# Reading a nanobody interface with an acyl carrier protein

Target, a Streptomyces acyl carrier protein: MPEQEILDRLAELIREQTEFTGAITADTAFRRDLDMDSLSTVELISATERVFDVLIPYEELDDFGSVGELAGYVAKLRTG

Starting nanobody: QVQLQESGGGLVQAGGSLRLSCAASGSISSSHKTTWYRQAPGKQREWVATMFRNGITVYASSVEGRFTLSRDNAKNTVYLQMNSLKPEDTAVYYCNLRDRGIDYWGQGTQVTVSS

Predicted starting complex, target first:
């Protein structure tokens, strides 16, 4: 799955979980732009694991800063 | 306690290369996360590249194929090798190091790419 398709799917998950209606790009920051706290971010990552059938190591759960960073990580997990 | 020092910035011709360093001193774990950001004047800070604790590297699409992360654990340093530089890469580059839930930031290093 191309990274852009992963990013588009993450945008859908974000909109389902939040009421955010603006543009979501790779530079969109979870805290700065989406007003997501640590709990909301962990919930998104859990949904991401289910949707993409990947396992994100526990120590990484609160370390993602932007949508692009998460999309890139997921892409690497699916190819490795 | 932990101090970050960025270095390696400067002026370079388009098509050239630079290697940025993010050196940490103090007590940090050997498996930390390092992220590079950049910010041009009047623009929002943008994500460039990340080396995760497990060594996985990810890159923004604008730099993938041109920029490469590497790590020297003996020196507690993460490098960003920047090849095929373009004027649009001109920015202040910042490294962030996240260790055990704590974020450390450097002061930034200027990269200027002339045509």
């Amino acid at each position: 799955m191309p990274e852009q398709e992963i990013l588009d799917r993450l945008a859908e998950l974000i909109r389902e979980q939040t009421e955010f209606t603006g543009a979501i790009t790779a530079d969109t920051a979870f805290r700065r732009d989406l007003d997501m706290d640590s709990l909301s971010t962990v919930e998104l990552i859990s949904a991401t694991e289910r949707v993409f059938d990947v396992l994100i190591p526990y120590e990484e759960l609160d370390d993602f800063g932007s949508v692009g960073e998460l999309a890139g990580y997921v892409a690497k997990l699916r190819t490795g | 306690q932990v101090q970050l020092q960025e270095s390696g910035g400067g002026l370079v011709q388009a098509g050239g290369s630079l290697r940025l360093s993010c050196a940490a001193s103090g007590s940090i774990s050997s498996s930390h996360k390092t992220t590079w950001y950049r910010q041009a004047p009047g623009k929002q800070r943008e994500w460039v590249a990340t080396m995760f604790r497990n060594g996985i590297t990810v890159y923004a699409s604008s730099v993938e194929g041109r920029f490469t992360l590497s790590r020297d654990n003996a020196k507690n340093t993460v490098y960003l090798q920047m090849n095929s530089l373009k004027p649009e890469d001109t920015a202040v580059y910042y490294c962030n190091l996240r260790d055990r839930g704590i974020d450390y930031w450097g002061q930034g290093t200027q990269v200027t790419v002339s045509s």

The site spans helices and loops of the target. Its acidic residues include Glu59, Glu60, Asp62, Asp63 and Glu69, alongside the aromatic Phe64 and Tyr73. The nanobody meets it with all three CDR loops and part of its framework.

Numbering is sequential along each chain, not by an antibody scheme, and residues belong to the binder unless marked as the target's. All structures and binding effects are computed and would need confirming by experiment. The starting nanobody is the first lead.

## 1. p.Asn54Asp

Asn54, in CDR2, hydrogen-bonds to target Tyr73. Does this mutant bind better or worse than the current lead?

Neither: predicted binding is about the same, so the lead stays. Aspartate keeps the hydrogen bond, and its charge near target Glu60 seems to be tolerated.

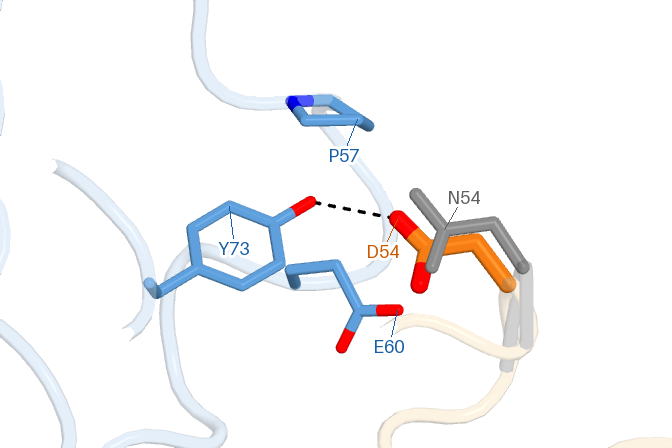
Close-up of p.Asn54Asp with target Pro57, Glu60 and Tyr73, showing the old side chain in gray, the new in orange and target residues in blue. Throughout, dashed lines are the polar contacts of just the one model drawn; only those that persist from model to model count as bonds in the text.

## 2. p.Lys33Arg/p.Phe52Tyr/p.Arg53Lys

Lys33, in CDR1, bonds to the backbone of target Asp63 and pairs with target Glu69. In CDR2, Phe52 rests against target Glu60, Phe64, Glu69 and Tyr73, while Arg53 forms salt bridges with target Glu60 and Asp63. Do these substitutions leave binding intact?

No, they severely impair predicted binding. Arg33 keeps lysine's contacts, but Tyr52 loses target Glu69 and Lys53 only leans on target Glu59. The CDR2 losses are a plausible cause, though no substitution is isolated.

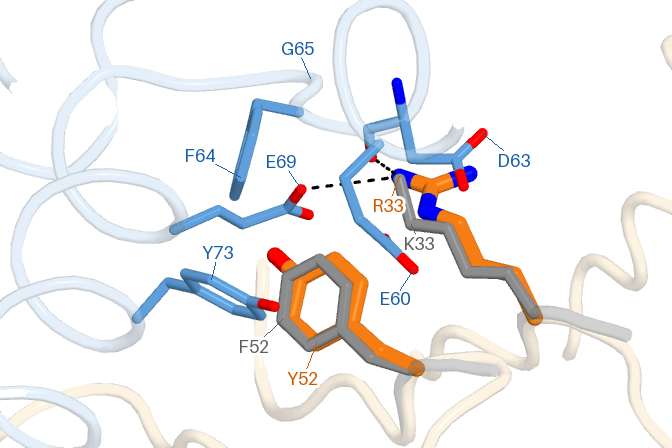
Close-up of p.Phe52Tyr and p.Lys33Arg with target Glu60, Asp63, Phe64, Glu69 and Tyr73.

## 3. p.Phe52Leu/p.Val58Leu/p.Arg98Ser

Phe52 sits against the target's aromatic pair, Val58 in CDR2 covers target Gly72, and Arg98 in CDR3 bridges to target Asp62 and Asp63. Will this mutant engage the target more strongly?

No, far less strongly in the prediction. Leu52 touches only target Asp63 and Tyr73, Leu58 shifts to target Glu69, Tyr73 and Lys76, and Ser98 makes no stable contact. Lost ring packing and lost salt bridges may both matter.

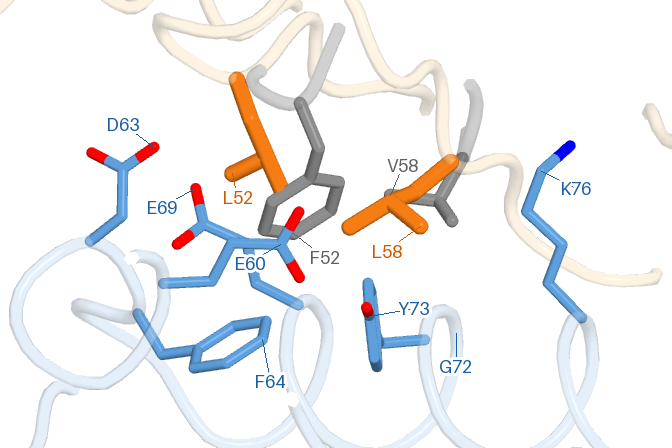
Close-up of p.Phe52Leu and p.Val58Leu with target Phe64, Glu69, Gly72, Tyr73 and Lys76.

## 4. p.Phe52Ile/p.Arg53Tyr/p.Arg98Phe

Phe52 supplies aromatic packing, and both arginines pair with target Asp63. Would this mutant bind less well than the current lead?

Yes, it is predicted to bind far less well. No reliable bound arrangement emerges, so new contacts cannot be read. Removing two positive charges from an acidic site, along with the ring at 52, is a plausible cause.

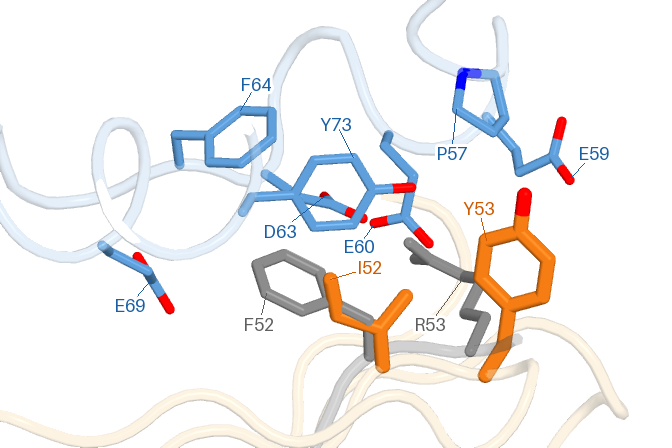
Close-up of p.Phe52Ile and p.Arg53Tyr, laid onto the lead's pose, with target Glu59, Glu60, Asp63, Phe64 and Tyr73.

## 5. p.Arg53Asn

Besides its salt bridges, Arg53 hydrogen-bonds to the backbone of target Glu59. Should we expect this substitution to leave binding intact, or change it?

Expect a change for the worse. Asn53 only grazes target Glu59 and Glu60, and Arg98 stops packing against target Asp63. Asparagine probably lacks the reach and charge to serve this acidic cluster.

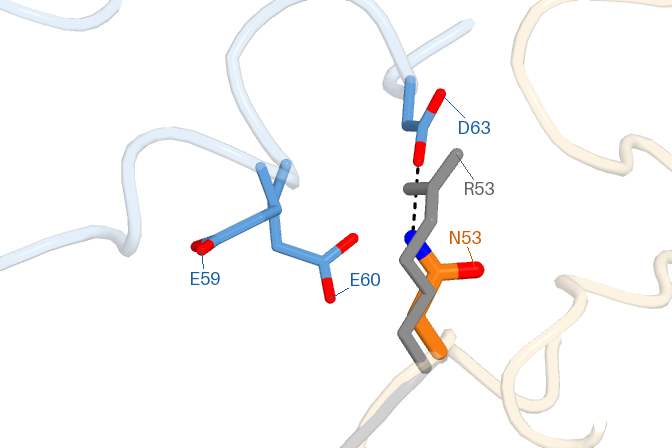
Close-up of p.Arg53Asn with target Glu59, Glu60 and Asp63.

## 6. p.Asn54Asp/p.Thr57Leu/p.Asp103Glu

Asn54 bonds to target Tyr73, the backbone of Thr57 in CDR2 bonds to target Lys76, and Asp103 in CDR3 has no lasting contact. If we introduce these substitutions, should the binder improve?

Yes, improvement is predicted, and this mutant becomes the current lead. Asp54 keeps its bond, Leu57 just brushes target Lys76, and Glu103 makes no stable contact. These contacts do not explain the gain. Since Asp54 alone was neutral, the other substitutions or the combination may be responsible.

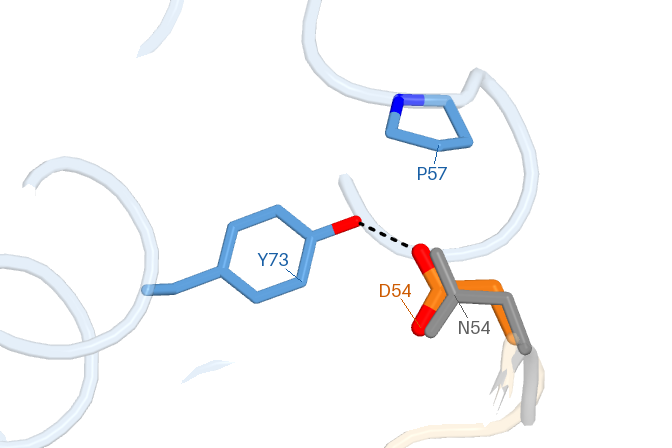
Close-up of p.Asn54Asp with target Pro57 and Tyr73.

## 7. p.Phe52Leu/p.Tyr59Met

Phe52 lies against target Phe64 and Tyr73, whereas Tyr59, at the end of CDR2, hardly meets target Glu3. Is this mutant a better or worse binder than the current lead?

Far worse by prediction, with no dependable bound structure. Phe52 has more contacts to lose and is the likelier cause, but an effect of Met59 cannot be excluded.

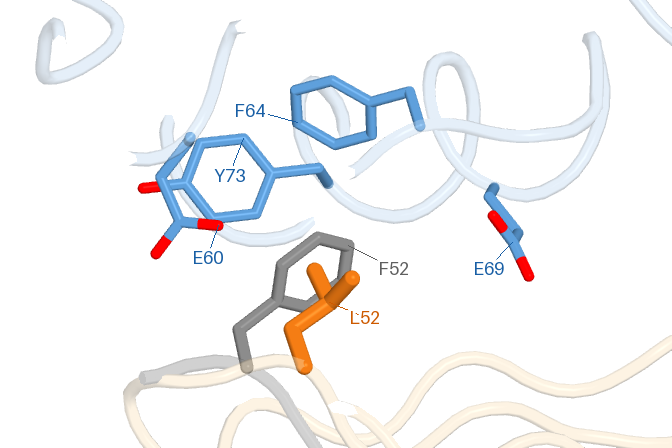
Close-up of p.Phe52Leu with target Glu60, Phe64, Glu69 and Tyr73.

## 8. p.Ser30Gly

Ser30, in CDR1, has no persistent contact with the target. Does glycine here leave binding intact?

Yes, predicted binding is essentially untouched, and the lead stays. Gly30 makes no stable contact either, so the interface probably has little to gain or lose.

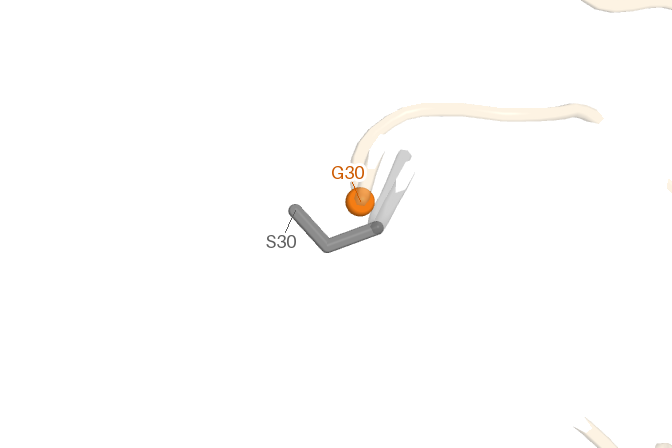
Close-up of p.Ser30Gly, with no target residue near enough to draw.

## 9. p.Arg53Leu

Arg53 lies along target Glu59 and Glu60 and forms salt bridges with target Glu60 and Asp63. Will leucine let the binder engage more strongly?

No, the modelled binding is weaker. Leu53 keeps the packing and a backbone bond to target Glu60, but loses the salt bridges and the bond to target Glu59. Packing alone appears insufficient here.

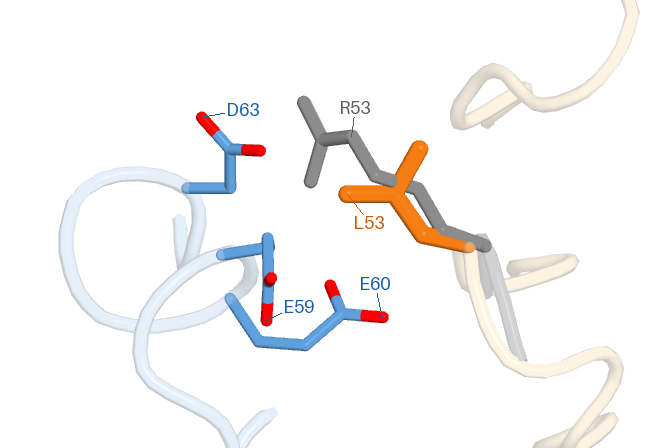
Close-up of p.Arg53Leu with target Glu59, Glu60 and Asp63.

## 10. p.Thr35Ala/p.Arg53Ser

Thr35, in CDR1, skims target Glu69, and Arg53 engages target Glu59, Glu60 and Asp63. Would this mutant bind less well than the current lead?

Yes, less well in the calculation. Ala35 still skims target Glu69, while Ser53 manages only a hydrogen bond to target Glu60. The lost charge at 53 is the likelier cause, in keeping with asparagine and leucine.

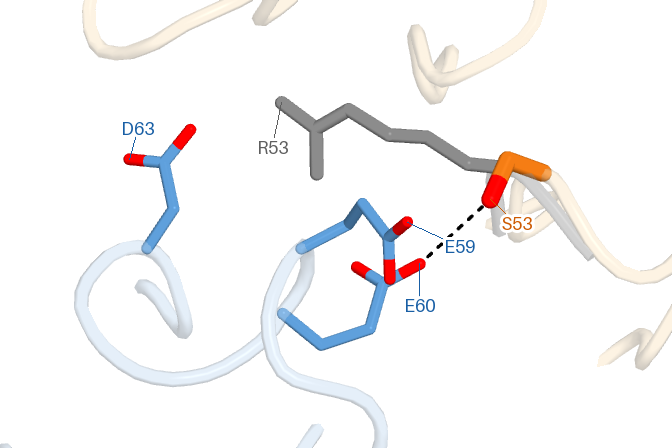
Close-up of p.Arg53Ser with target Glu59, Glu60 and Asp63.

## 11. p.Thr50Pro

Thr50, at the start of CDR2, touches target Glu69 and hydrogen-bonds to it. Should we expect proline to preserve binding, or change it?

Expect a change for the better, which makes this the current lead. Pro50 keeps the packing without the hydrogen bond. Framework Trp47 gains a bond to the backbone of target Ala26, Asp54 a backbone bond to target Glu60, and Arg98 a salt bridge with target Asp62. Meanwhile Phe52 leaves target Glu69, and Arg53 loses its bridge to target Glu60. Proline's rigid ring may settle the binder into a better overall fit.

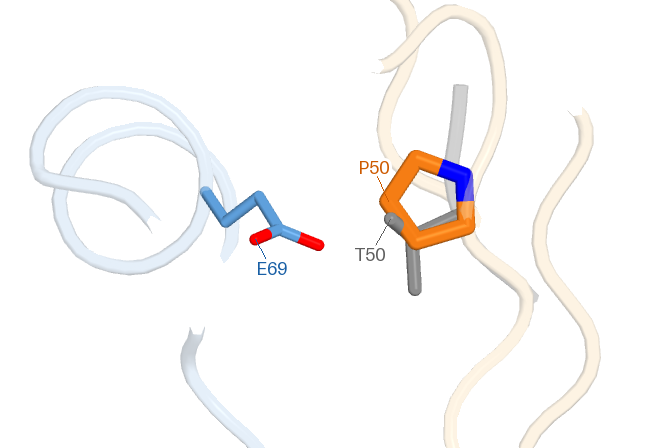
Close-up of p.Thr50Pro with target Glu69.

## 12. p.Phe52His/p.Leu57Gly

Phe52 now contacts target Glu60, Phe64 and Tyr73, and Leu57 scarcely reaches target Lys76. If we introduce this pair, should the binder improve?

No, expect a steep decline. His52 keeps those neighbours and adds hydrogen bonds to target Glu60 and Glu69, while Gly57 still grazes target Lys76. Framework Gln44 and Arg45 lose target Arg32, and Trp47 trades target Ala26 for Ser66. A polar ring may suit this spot poorly, or glycine may loosen CDR2.

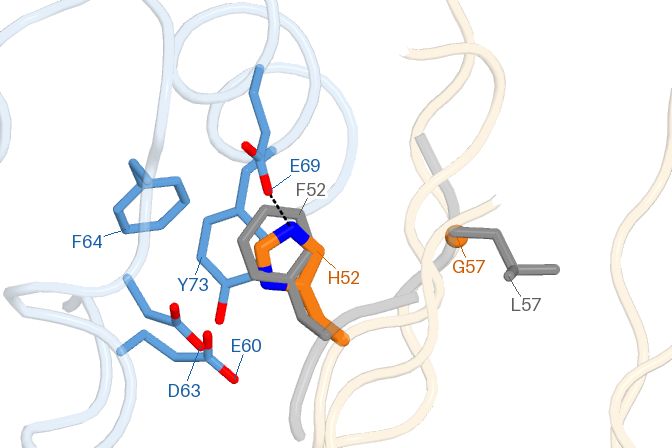
Close-up of p.Phe52His and p.Leu57Gly with target Glu60, Phe64, Glu69 and Tyr73.

## 13. p.Lys33His/p.Val58Gln

Lys33 links target Asp63 and Glu69, and Val58 rests on target Gly72 and Tyr73. Does this mutant bind better or worse than the current lead?

Predicted binding is much worse, and no convincing complex forms. Histidine is shorter than lysine and mostly uncharged, while glutamine puts a polar group at a packing position. Either could be responsible.

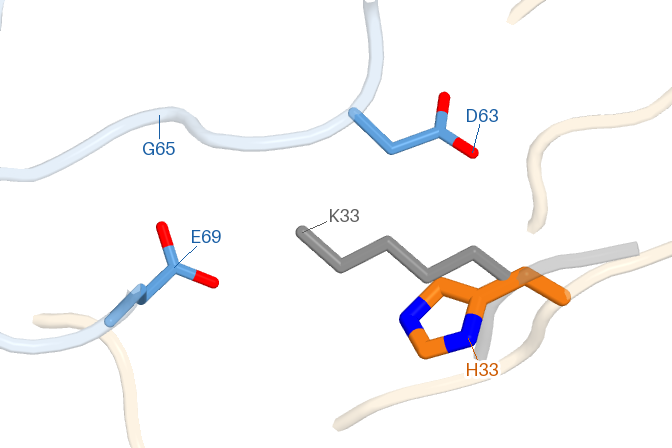
Close-up of p.Lys33His, laid onto the lead's pose, with target Asp63, Gly65 and Glu69.

## 14. p.Arg53Leu/p.Asp54Arg/p.Ile56Ser

Arg53 pairs with target Asp63, Asp54 bonds to target Glu60 and Tyr73, and Ile56 nestles against target Tyr73, Lys76 and Leu77. Does binding survive these CDR2 substitutions?

No, it is predicted to suffer badly, and the binder cannot be placed reliably. Leu53 was already unfavorable alone. Losing the hydrophobic bulk at 56 and the short side chain at 54 may add to the damage.

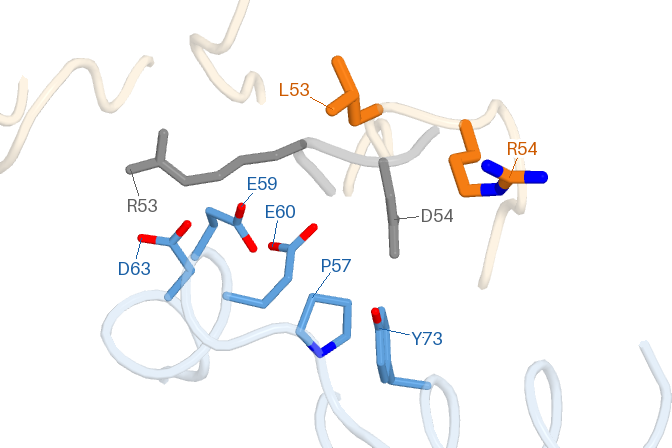
Close-up of p.Asp54Arg and p.Arg53Leu, laid onto the lead's pose, with target Glu59, Glu60, Asp63 and Tyr73.

## 15. p.Phe52Tyr/p.Asp54Arg

Phe52 and Asp54 both contact target Glu60 and Tyr73. Will this pair of substitutions strengthen the engagement?

No, computed binding is far weaker. Tyr52 hydrogen-bonds to target Glu69 but leaves target Glu60, and Arg54 touches only target Pro57. Although a positive charge looks attractive here, arginine forms no salt bridge and gives up the bond to target Tyr73. Both substitutions may contribute.

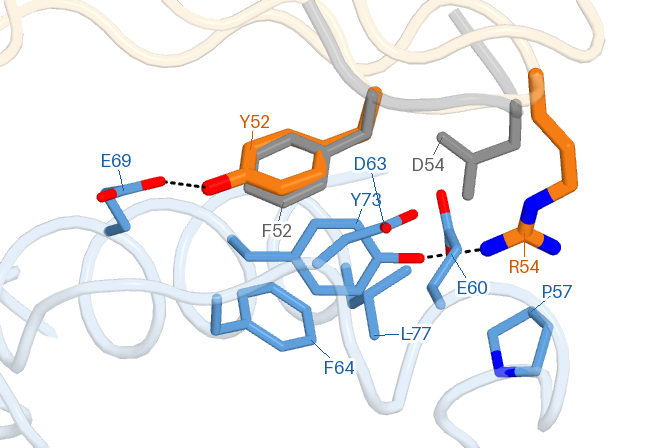
Close-up of p.Phe52Tyr and p.Asp54Arg with target Pro57, Glu60, Phe64, Glu69 and Tyr73.

## 16. p.Phe52Leu/p.Arg53Leu

Phe52 meets the target's aromatic pair, and Arg53 beside it reaches target Asp63. Would two leucines bind less well than the current lead?

Yes, far less well by prediction, with no trustworthy bound arrangement. Leu53 alone cost less in an earlier lead, suggesting that losing the ring compounds the loss of charge.

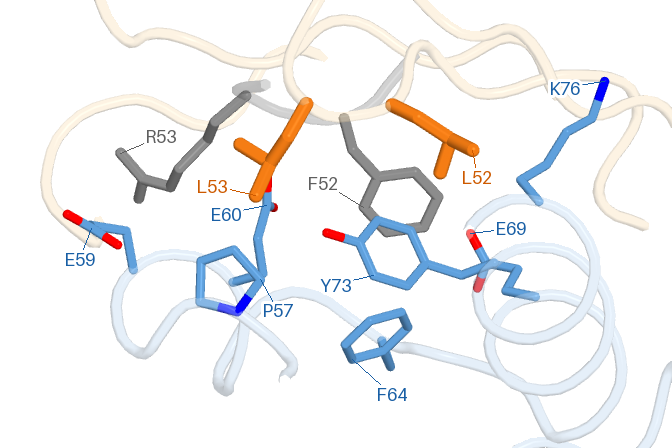
Close-up of p.Arg53Leu and p.Phe52Leu, laid onto the lead's pose, with target Glu59, Glu60, Phe64 and Tyr73.

## 17. p.Phe52Met

Phe52 is set among target Glu60, Phe64 and Tyr73. Should we expect methionine to leave binding intact, or change it?

Expect a large change for the worse. Met52 touches the same residues, and only the packing of Gln44 against target Arg32 disappears, so the contacts explain little. A flexible chain probably cannot match the fit of a flat, rigid ring.

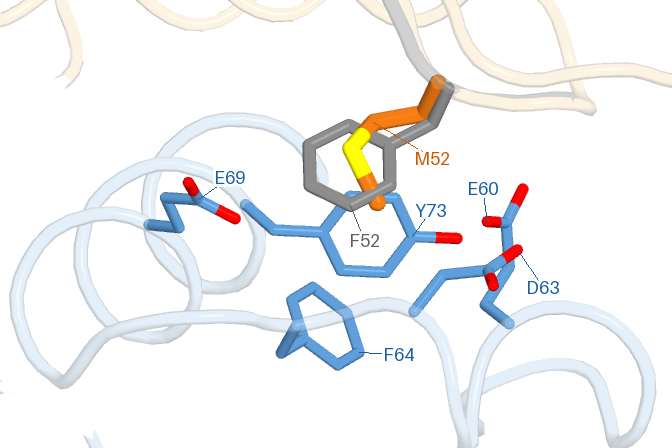
Close-up of p.Phe52Met with target Glu60, Phe64 and Tyr73.

## 18. p.Arg53Lys/p.Arg98Ser

Arg53 contacts target Glu59, Glu60 and Asp63, and Arg98 forms salt bridges with target Asp62 and Asp63. If we introduce these substitutions, should the binder improve?

Yes, improvement is expected, and this mutant becomes the current lead. Lys53 keeps arginine's contacts. Ser98 hydrogen-bonds to target Asp63, as do the backbones of Asp99 and Arg100. The smaller residue may let CDR3 move closer, though neither substitution is tested alone. Each appeared earlier in a much poorer mutant, but both of those also replaced Phe52.

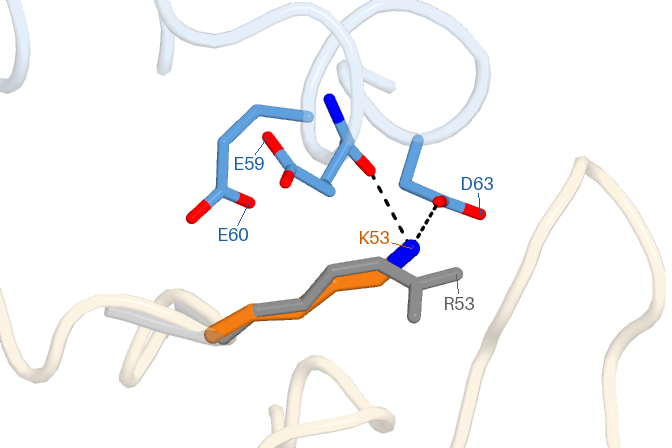
Close-up of p.Arg53Lys with target Glu59, Glu60 and Asp63.

## 19. p.Asp54Trp

Asp54 touches and hydrogen-bonds to target Tyr73, while its backbone bonds to target Glu60. Does this mutant bind better or worse than the current lead?

Predicted binding drops sharply. Trp54 spreads over target Pro57, Glu59 and Glu60 but loses target Tyr73, and the backbone bonds from Asp99 and Arg100 to target Asp63 vanish. The bulky ring may displace the binder enough to disturb CDR3.

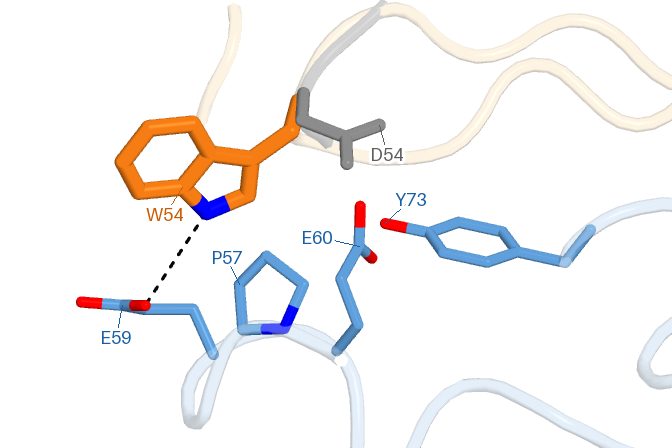
Close-up of p.Asp54Trp with target Pro57, Glu59, Glu60 and Tyr73.

## What this target wants from a binder

The best design comes from mutant 18 and carries p.Thr50Pro/p.Arg53Lys/p.Asn54Asp/p.Thr57Leu/p.Arg98Ser/p.Asp103Glu. It is predicted to bind far better than the starting nanobody, with a confidently modelled interface.

Final sequence: QVQLQESGGGLVQAGGSLRLSCAASGSISSSHKTTWYRQAPGKQREWVAPMFKDGILVYASSVEGRFTLSRDNAKNTVYLQMNSLKPEDTAVYYCNLSDRGIEYWGQGTQVTVSS

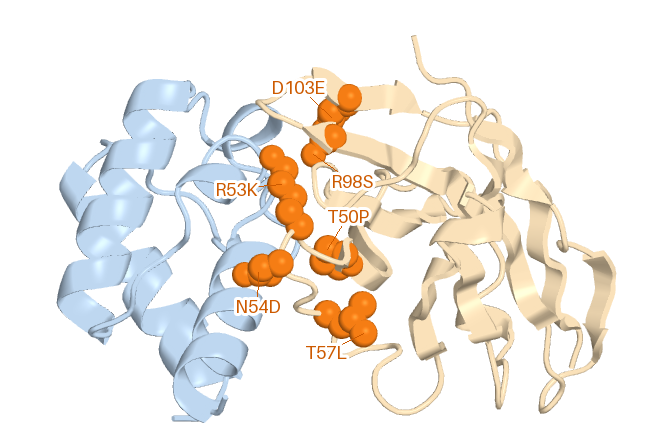
The whole final complex, with the target in pale blue, the binder in pale orange and side chains that differ from the start as orange spheres.

The predictions favor an interface built around CDR2. Position 52 wants phenylalanine against target Phe64 and Tyr73: every mutant replacing it fares far worse, although only methionine is tested alone. Position 53 wants a long, positive side chain that reaches target Asp63. Position 54 suits a short hydrogen-bonding partner for target Tyr73, either asparagine or aspartate, and proline is favored over threonine at 50.

Around this core, the best model keeps Lys33 between target Asp63 and Glu69, hydrophobic Ile56 and Val58 against the target helix bearing Tyr73, and framework contacts with target Ala26 and Arg32. Ser98, introduced together with Lys53, accompanies a set of CDR3 backbone bonds to target Asp63.

The predictions argue against replacing Phe52, neutralizing position 53 or putting bulk at 54, and they give no support to adding positive charge simply because the site is acidic.